# Mutating a minibinder against a bacterial surface antigen

The surface covered by the binder, on a bacterial surface antigen, consisted of helical segments and neighbouring loops, with many charged and polar side chains. The binder, an 83-residue miniprotein, lay against it through its second and third helices.

Target sequence: MNDHQNEHPIHHDWRTDYSNRPYYGDLQREVPDIDYDRDLRSAYELGERERNLYGENARFEDSEPDLQTKWEEFKADSRLKWEHAKHAIKDAWDKI

Starting binder: SDEGLSPEERRVRRLLERIYELAKELDLSEEENELVIRAYRKAVDKYPEFRKVMRDAAEPYYNYVMKKRREREERERRREEGQ

The predicted pose of the binder on its target:
Amino acid sequence: MNDHQNEHPIHHDWRTDYSNRPYYGDLQREVPDIDYDRDLRSAYELGERERNLYGENARFEDSEPDLQTKWEEFKADSRLKWEHAKHAIKDAWDKI
Amino acid sequence: SDEGLSPEERRVRRLLERIYELAKELDLSEEENELVIRAYRKAVDKYPEFRKVMRDAAEPYYNYVMKKRREREERERRREEGQ
Repeated sequence: MNDHQNEHPIHHDWRTDYSNRPYYGDLQREVPDIDYDRDLRSAYELGERERNLYGENARFEDSEPDLQTKWEEFKADSRLKWEHAKHAIKDAWDKI
Repeated sequence: SDEGLSPEERRVRRLLERIYELAKELDLSEEENELVIRAYRKAVDKYPEFRKVMRDAAEPYYNYVMKKRREREERERRREEGQ
């Protein structure tokens, strides 16, 4: 599924976009063999999740302590620490 | 457990819990669940004094919707890899 064939996609396709993001190089330096499903999927899902649950008017900065705690709960096998994961989390948060 | 919720907060929590129960019973499609989430977001933004209780009550429903999305995405990935 891509934007040209579906002008109104339900969800952003992070699997095809994550390596184009401006913070990606920093993530690769922390995890040279970075893998979307292991390392990043949970971060993007967390950002989307919490924005949906808190509403569009909630500010990322006000939610950040909660998100940091939630990251430890949701990271599963991700090798990203909060300081790196937060960029993906915010990216997905901002797309809602 | 009510955790010190006001009577109105308890009513809001029960409403959201009922919505989740119905979504499961009716086996709402992924598109239908996304419409429910969009309506939910409007409600949260309109009633920010209920934001925390709504967030907490909606979380099981959101987990359910995400599970359905992951299952669909996995099926699509397997079809694409099998071509």

All structures, and every judgement of whether binding rose, fell or held steady, came from computation rather than measurement. Each trial mutated the best binder so far, called the parent sequence, and was compared with it.

## 1. p.Arg70Tyr

With p.Arg70Tyr in helix 3, the binder was predicted to bind more weakly. Arginine had formed a salt bridge with target Glu45, despite lying near the target's like-charged Arg41. Tyrosine found no stable partner, and binder Met66 also lost contact with Glu45. The mutation was discarded.

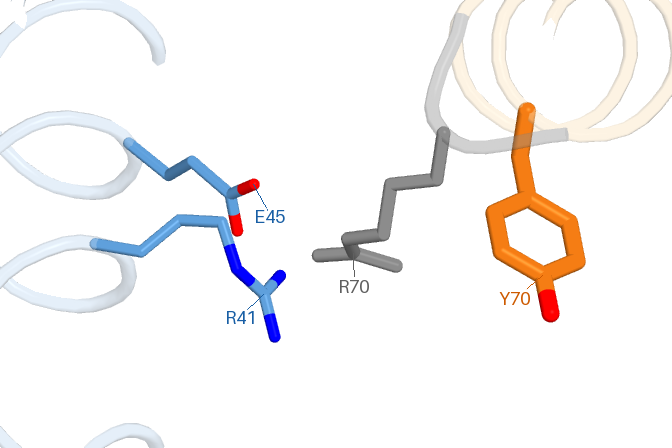
p.Arg70Tyr beside target Arg41 and Glu45, with the old side chain gray, the new one orange and target residues blue. These views use one predicted model apiece and draw its polar contacts as dashes; the text counts only contacts that most of the models share.

## 2. p.Glu73Asp

The helix 3 mutation p.Glu73Asp made binding less likely, by the model, and was dropped. Glutamate had paired with target Arg41, whereas aspartate only grazed target His11. One methylene shorter, it probably could not reach the arginine.

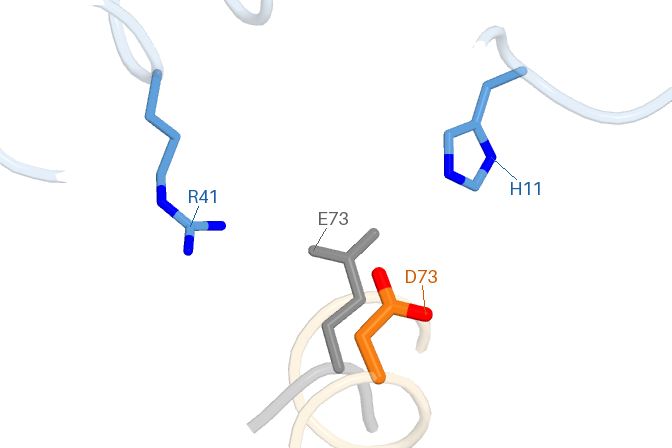
p.Glu73Asp with target His11 and Arg41.

## 3. p.Arg51Lys

A binder carrying p.Arg51Lys in helix 3 was predicted to bind more tightly and became the parent sequence. Like arginine, lysine rested against target Tyr54 and hydrogen-bonded to its backbone. The benefit may have been indirect: binder Lys42 gained a salt bridge with target Glu56, and binder Asp45 a hydrogen bond to target Asn57.

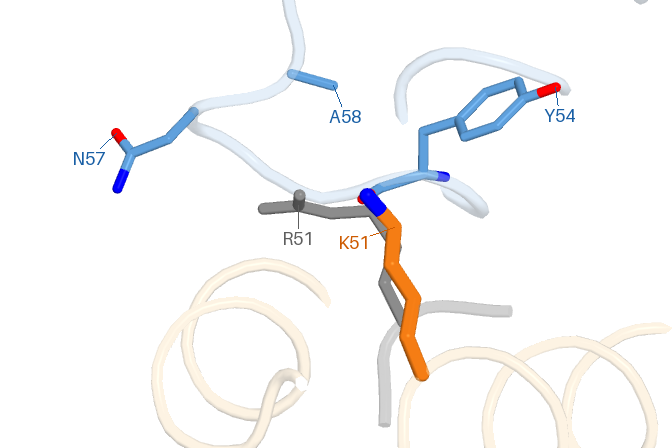
p.Arg51Lys with target Tyr54, Asn57 and Ala58.

## 4. p.Ile37Met

Predicted binding was essentially unchanged by p.Ile37Met in helix 2, so isoleucine stayed. Both side chains lay against target Asn52, suggesting that a branched or an unbranched hydrophobic residue could fill this space.

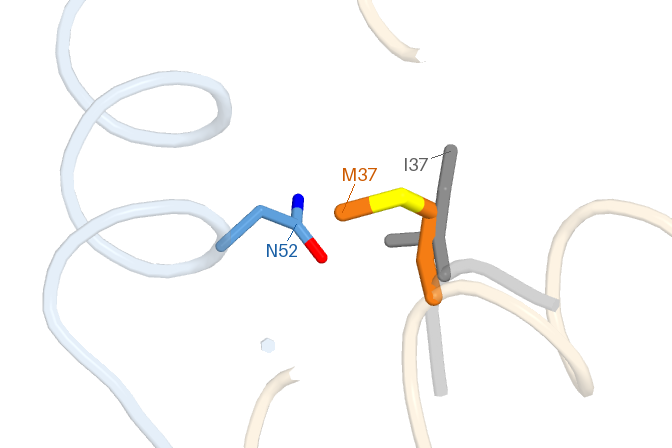
p.Ile37Met with target Asn52.

## 5. p.Glu81Lys

The charge reversal p.Glu81Lys, at the end of helix 3, left the modelled likelihood of binding about the same and was not retained. Neither residue engaged the target consistently, which probably explained the tolerance.

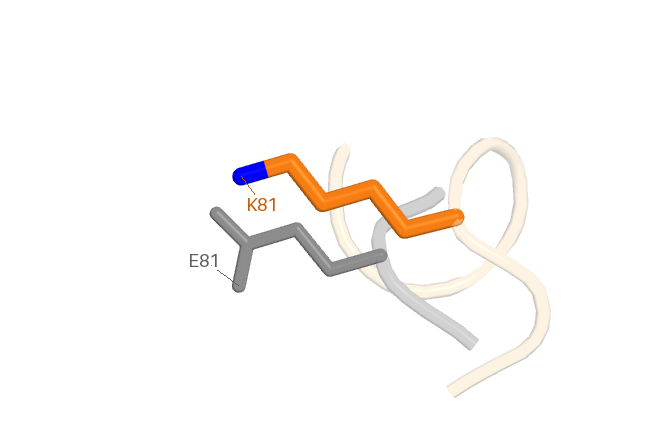
p.Glu81Lys, with no target residue close enough to be drawn.

## 6. p.Arg41Ile

After p.Arg41Ile in helix 2, the binder was predicted to bind much more weakly. Arginine had hydrogen-bonded to target Asn52 while touching Gly55, Glu56 and Ile96. Isoleucine, short and nonpolar, merely touched Asn52, apparently lacking both the reach and the hydrogen-bond donors for this site. Arginine remained.

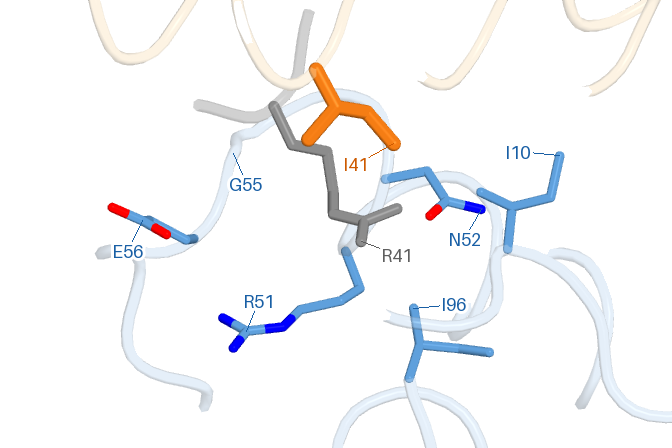
p.Arg41Ile with target Asn52, Gly55, Glu56 and Ile96.

## 7. p.Tyr40Ala

By the model, p.Tyr40Ala in helix 2 made binding far less likely, and it was rejected. Tyrosine had covered target Leu53 and hydrogen-bonded to its backbone, an arrangement suited to an aromatic ring bearing a hydroxyl. Alanine did neither, and binder Lys51 also lost its hydrogen bond to target Tyr54.

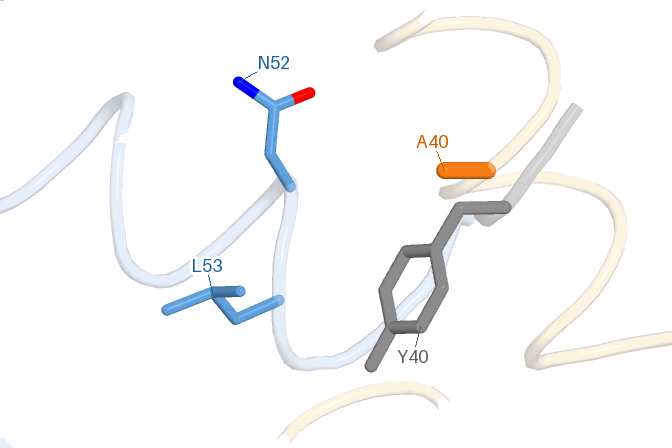
p.Tyr40Ala with target Asn52 and Leu53.

## 8. p.Glu59Asp

The p.Glu59Asp variant, altered in helix 3, was predicted to bind about as tightly as the parent sequence, which was kept. Aspartate gave up glutamate's packing against target Arg49 but preserved the salt bridge. Charge seemed to matter more here than length.

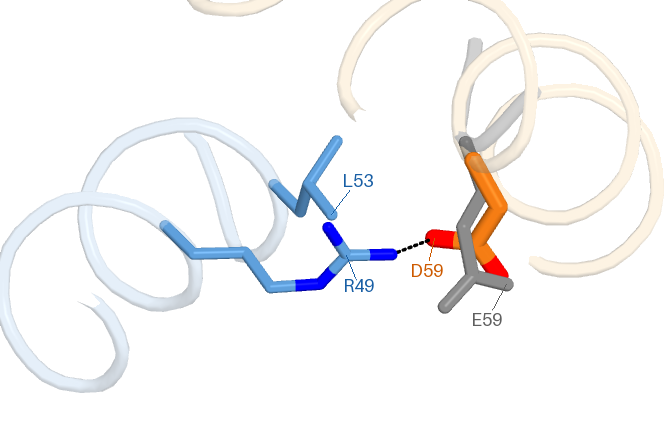
p.Glu59Asp with target Arg49 and Leu53.

## 9. p.Tyr40Ser

The mutation p.Tyr40Ser was predicted to weaken binding and was set aside. Serine, like alanine, lost both the packing and the hydrogen bond to target Leu53. A hydroxyl so close to the binder's backbone presumably could not span the gap.

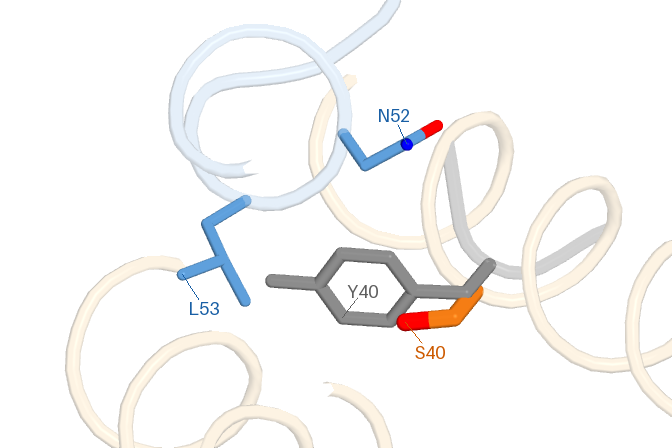
p.Tyr40Ser with target Asn52 and Leu53.

## 10. p.Arg55Lys and p.Arg70Tyr

Together, p.Arg55Lys and p.Arg70Tyr in helix 3 gave a binder much less likely to bind, by the model. Lysine preserved the salt bridge with target Glu50 and the contact with Leu53. Tyrosine lost the bridge to target Glu45 without replacing it, and binder Lys42 parted from target Glu56. This trial could not apportion the loss, and neither mutation was carried forward.

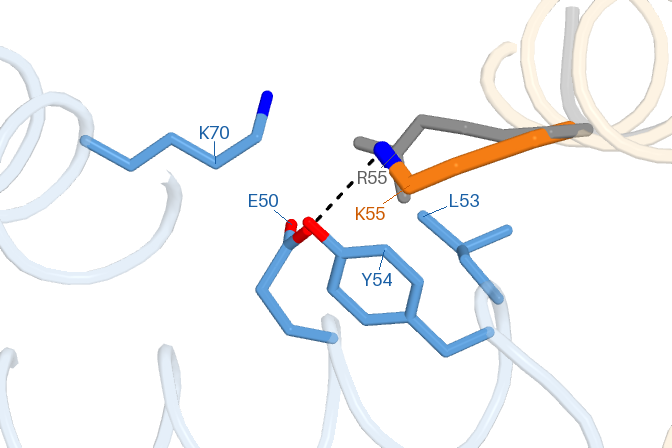
p.Arg55Lys with target Glu50, Leu53, Tyr54 and Lys70.

## 11. p.Glu34Val and p.Glu59Trp

Much weaker binding was predicted when p.Glu34Val in helix 2 accompanied p.Glu59Trp, and both were discarded. Valine still touched target Ile10 and removed a negative charge near target Glu48. Tryptophan settled against target Leu53, giving up the salt bridge with Arg49, while binder Arg41 lost its hydrogen bond to target Asn52. These polar losses were plausible causes, although neither mutation was tested alone.

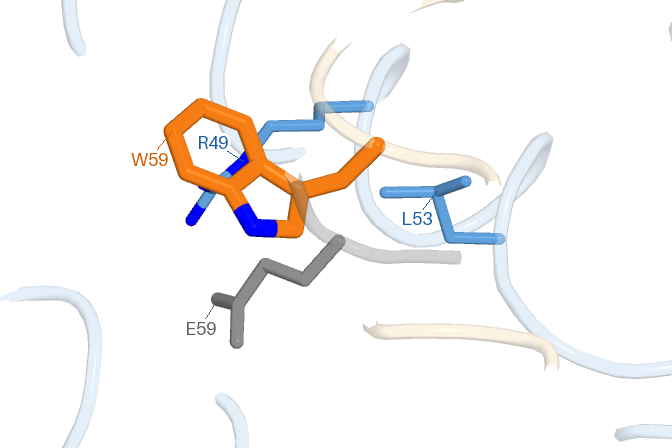
p.Glu59Trp with target Arg49 and Leu53.

## 12. p.Tyr40Phe and p.Arg41Lys

The conservative pair p.Tyr40Phe and p.Arg41Lys was predicted to bind far more weakly and was not adopted. Phenylalanine still covered target Leu53 but had no hydroxyl for its backbone. Lysine exchanged the hydrogen bond to target Asn52 for one to the Ile96 backbone, and lay against the target's positively charged Arg51. Either change, or both, could have been responsible.

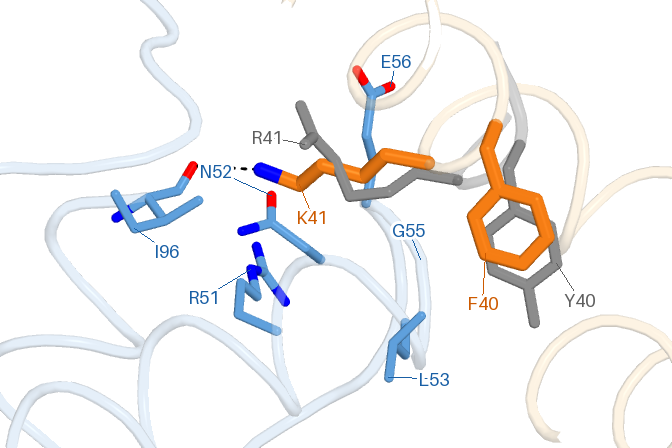
p.Tyr40Phe and p.Arg41Lys with target Arg51, Asn52, Leu53 and Ile96.

## 13. p.Arg41His

With p.Arg41His, the model judged binding far less likely, and arginine again stayed. Histidine hydrogen-bonded to target Asn52 but fell short of Ile96, while binder Asp45 and Lys51 each lost a hydrogen bond. Taken together, the substitutions at this position suggested a need for arginine's combination of length and multiple hydrogen-bond donors.

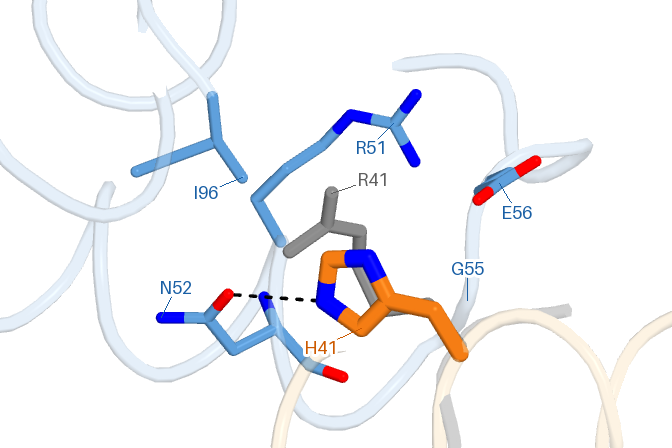
p.Arg41His with target Asn52, Gly55, Glu56 and Ile96.

## 14. p.Arg70Tyr

Introduced alone into the Lys51 parent sequence, p.Arg70Tyr was predicted to tighten binding and was carried forward. The salt bridge with target Glu45 again disappeared, but the ring now lay against target Arg41, a favourable kind of partner for an aromatic group. The contacts did not explain why this differed from trial 1, whose parent sequence differed only at position 51. The result also suggested that the loss in trial 10 involved Lys55, alone or in combination.

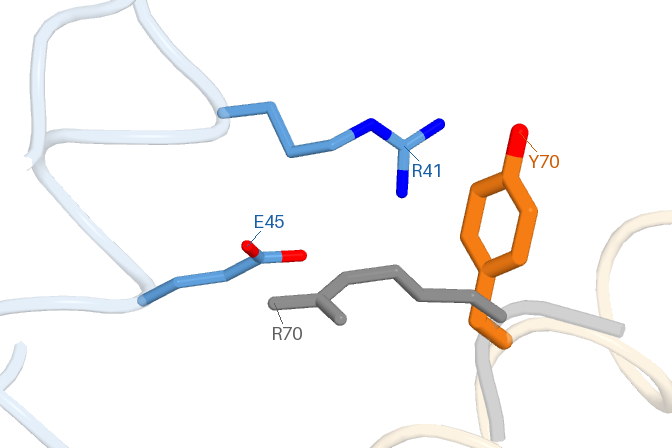
p.Arg70Tyr with target Arg41 and Glu45.

## 15. p.Ala43Leu and p.Arg69Thr

Combining p.Ala43Leu in helix 2 with p.Arg69Thr in helix 3 made binding more likely, by the model, and both entered the parent sequence. Position 43 had no lasting target contact before or after. Threonine still touched target His11 but surrendered arginine's hydrogen bond to it and its salt bridge with Glu48. Meanwhile, binder Ile37, Arg38 and Arg41 gained contacts with target Ile10, Glu7 and Pro9, respectively. A closer fit to this loop may have helped, but neither mutation could be credited individually.

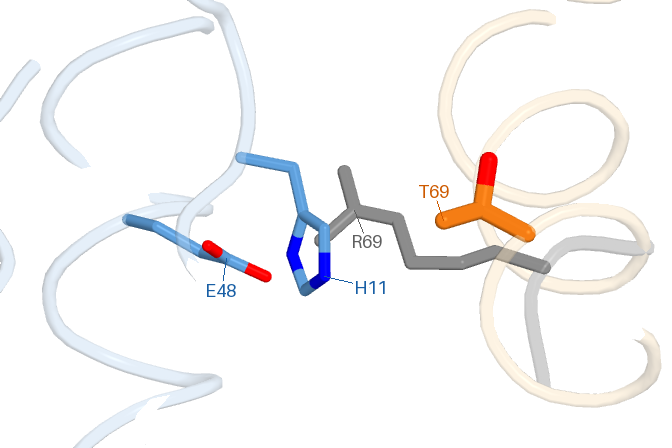
p.Arg69Thr with target His11 and Glu48.

## 16. p.Glu73Asp

In this parent sequence, p.Glu73Asp made little difference to predicted binding, and glutamate was retained. Both acids hydrogen-bonded to target His11 and touched Asp13. Unlike in trial 2, there was no salt bridge with target Arg41 to lose, which probably made the shortening tolerable.

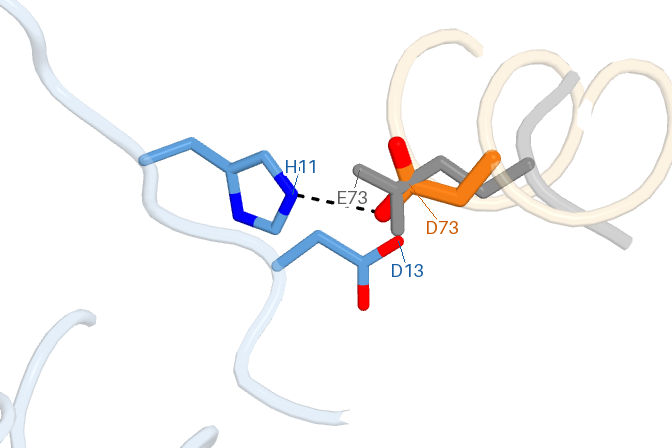
p.Glu73Asp with target His11 and Asp13.

## The resulting binder and what the predictions favoured

The best design carried p.Ala43Leu, p.Arg51Lys, p.Arg69Thr and p.Arg70Tyr. It was predicted to bind much more tightly than the starting binder, and its interface was modelled with confidence.

Final binder: SDEGLSPEERRVRRLLERIYELAKELDLSEEENELVIRAYRKLVDKYPEFKKVMRDAAEPYYNYVMKKTYEREERERRREEGQ

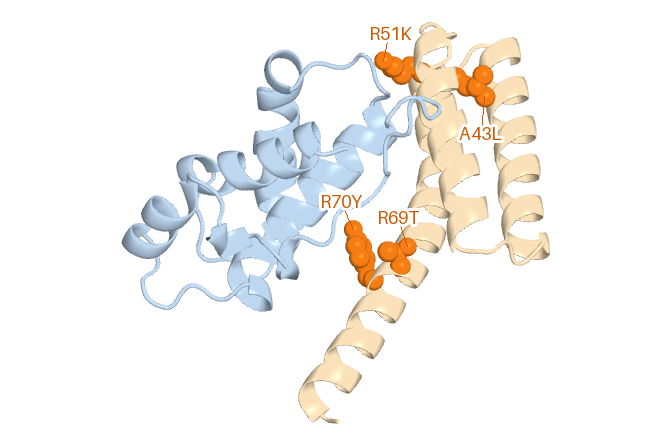
The whole final complex, with the target pale blue, the binder pale orange and side chains differing from the start as orange spheres.

The predictions most clearly favoured two neighbours on the binder's second helix: tyrosine at 40, covering target Leu53 and bonding to its backbone, and arginine at 41, reaching target Asn52, Glu56 and Ile96. Around them, an acid at binder position 59 paired with target Arg49, and binder Arg55 with target Glu50. Lysine was preferred to arginine at binder position 51, beside target Tyr54, while position 37 accepted isoleucine or methionine.

Near target His11, preferences depended on context. Binder Tyr70, which finally touched His11 and hydrogen-bonded to Glu48, helped only in a sequence with Lys51, and Thr69 was favoured in company with Leu43. Glutamate was the safer acid at 73. The predictions argued against small residues at 40, any of the tested replacements for binder Arg41, and combinations that gave up the polar contacts with target Arg49, Asn52 or Leu53.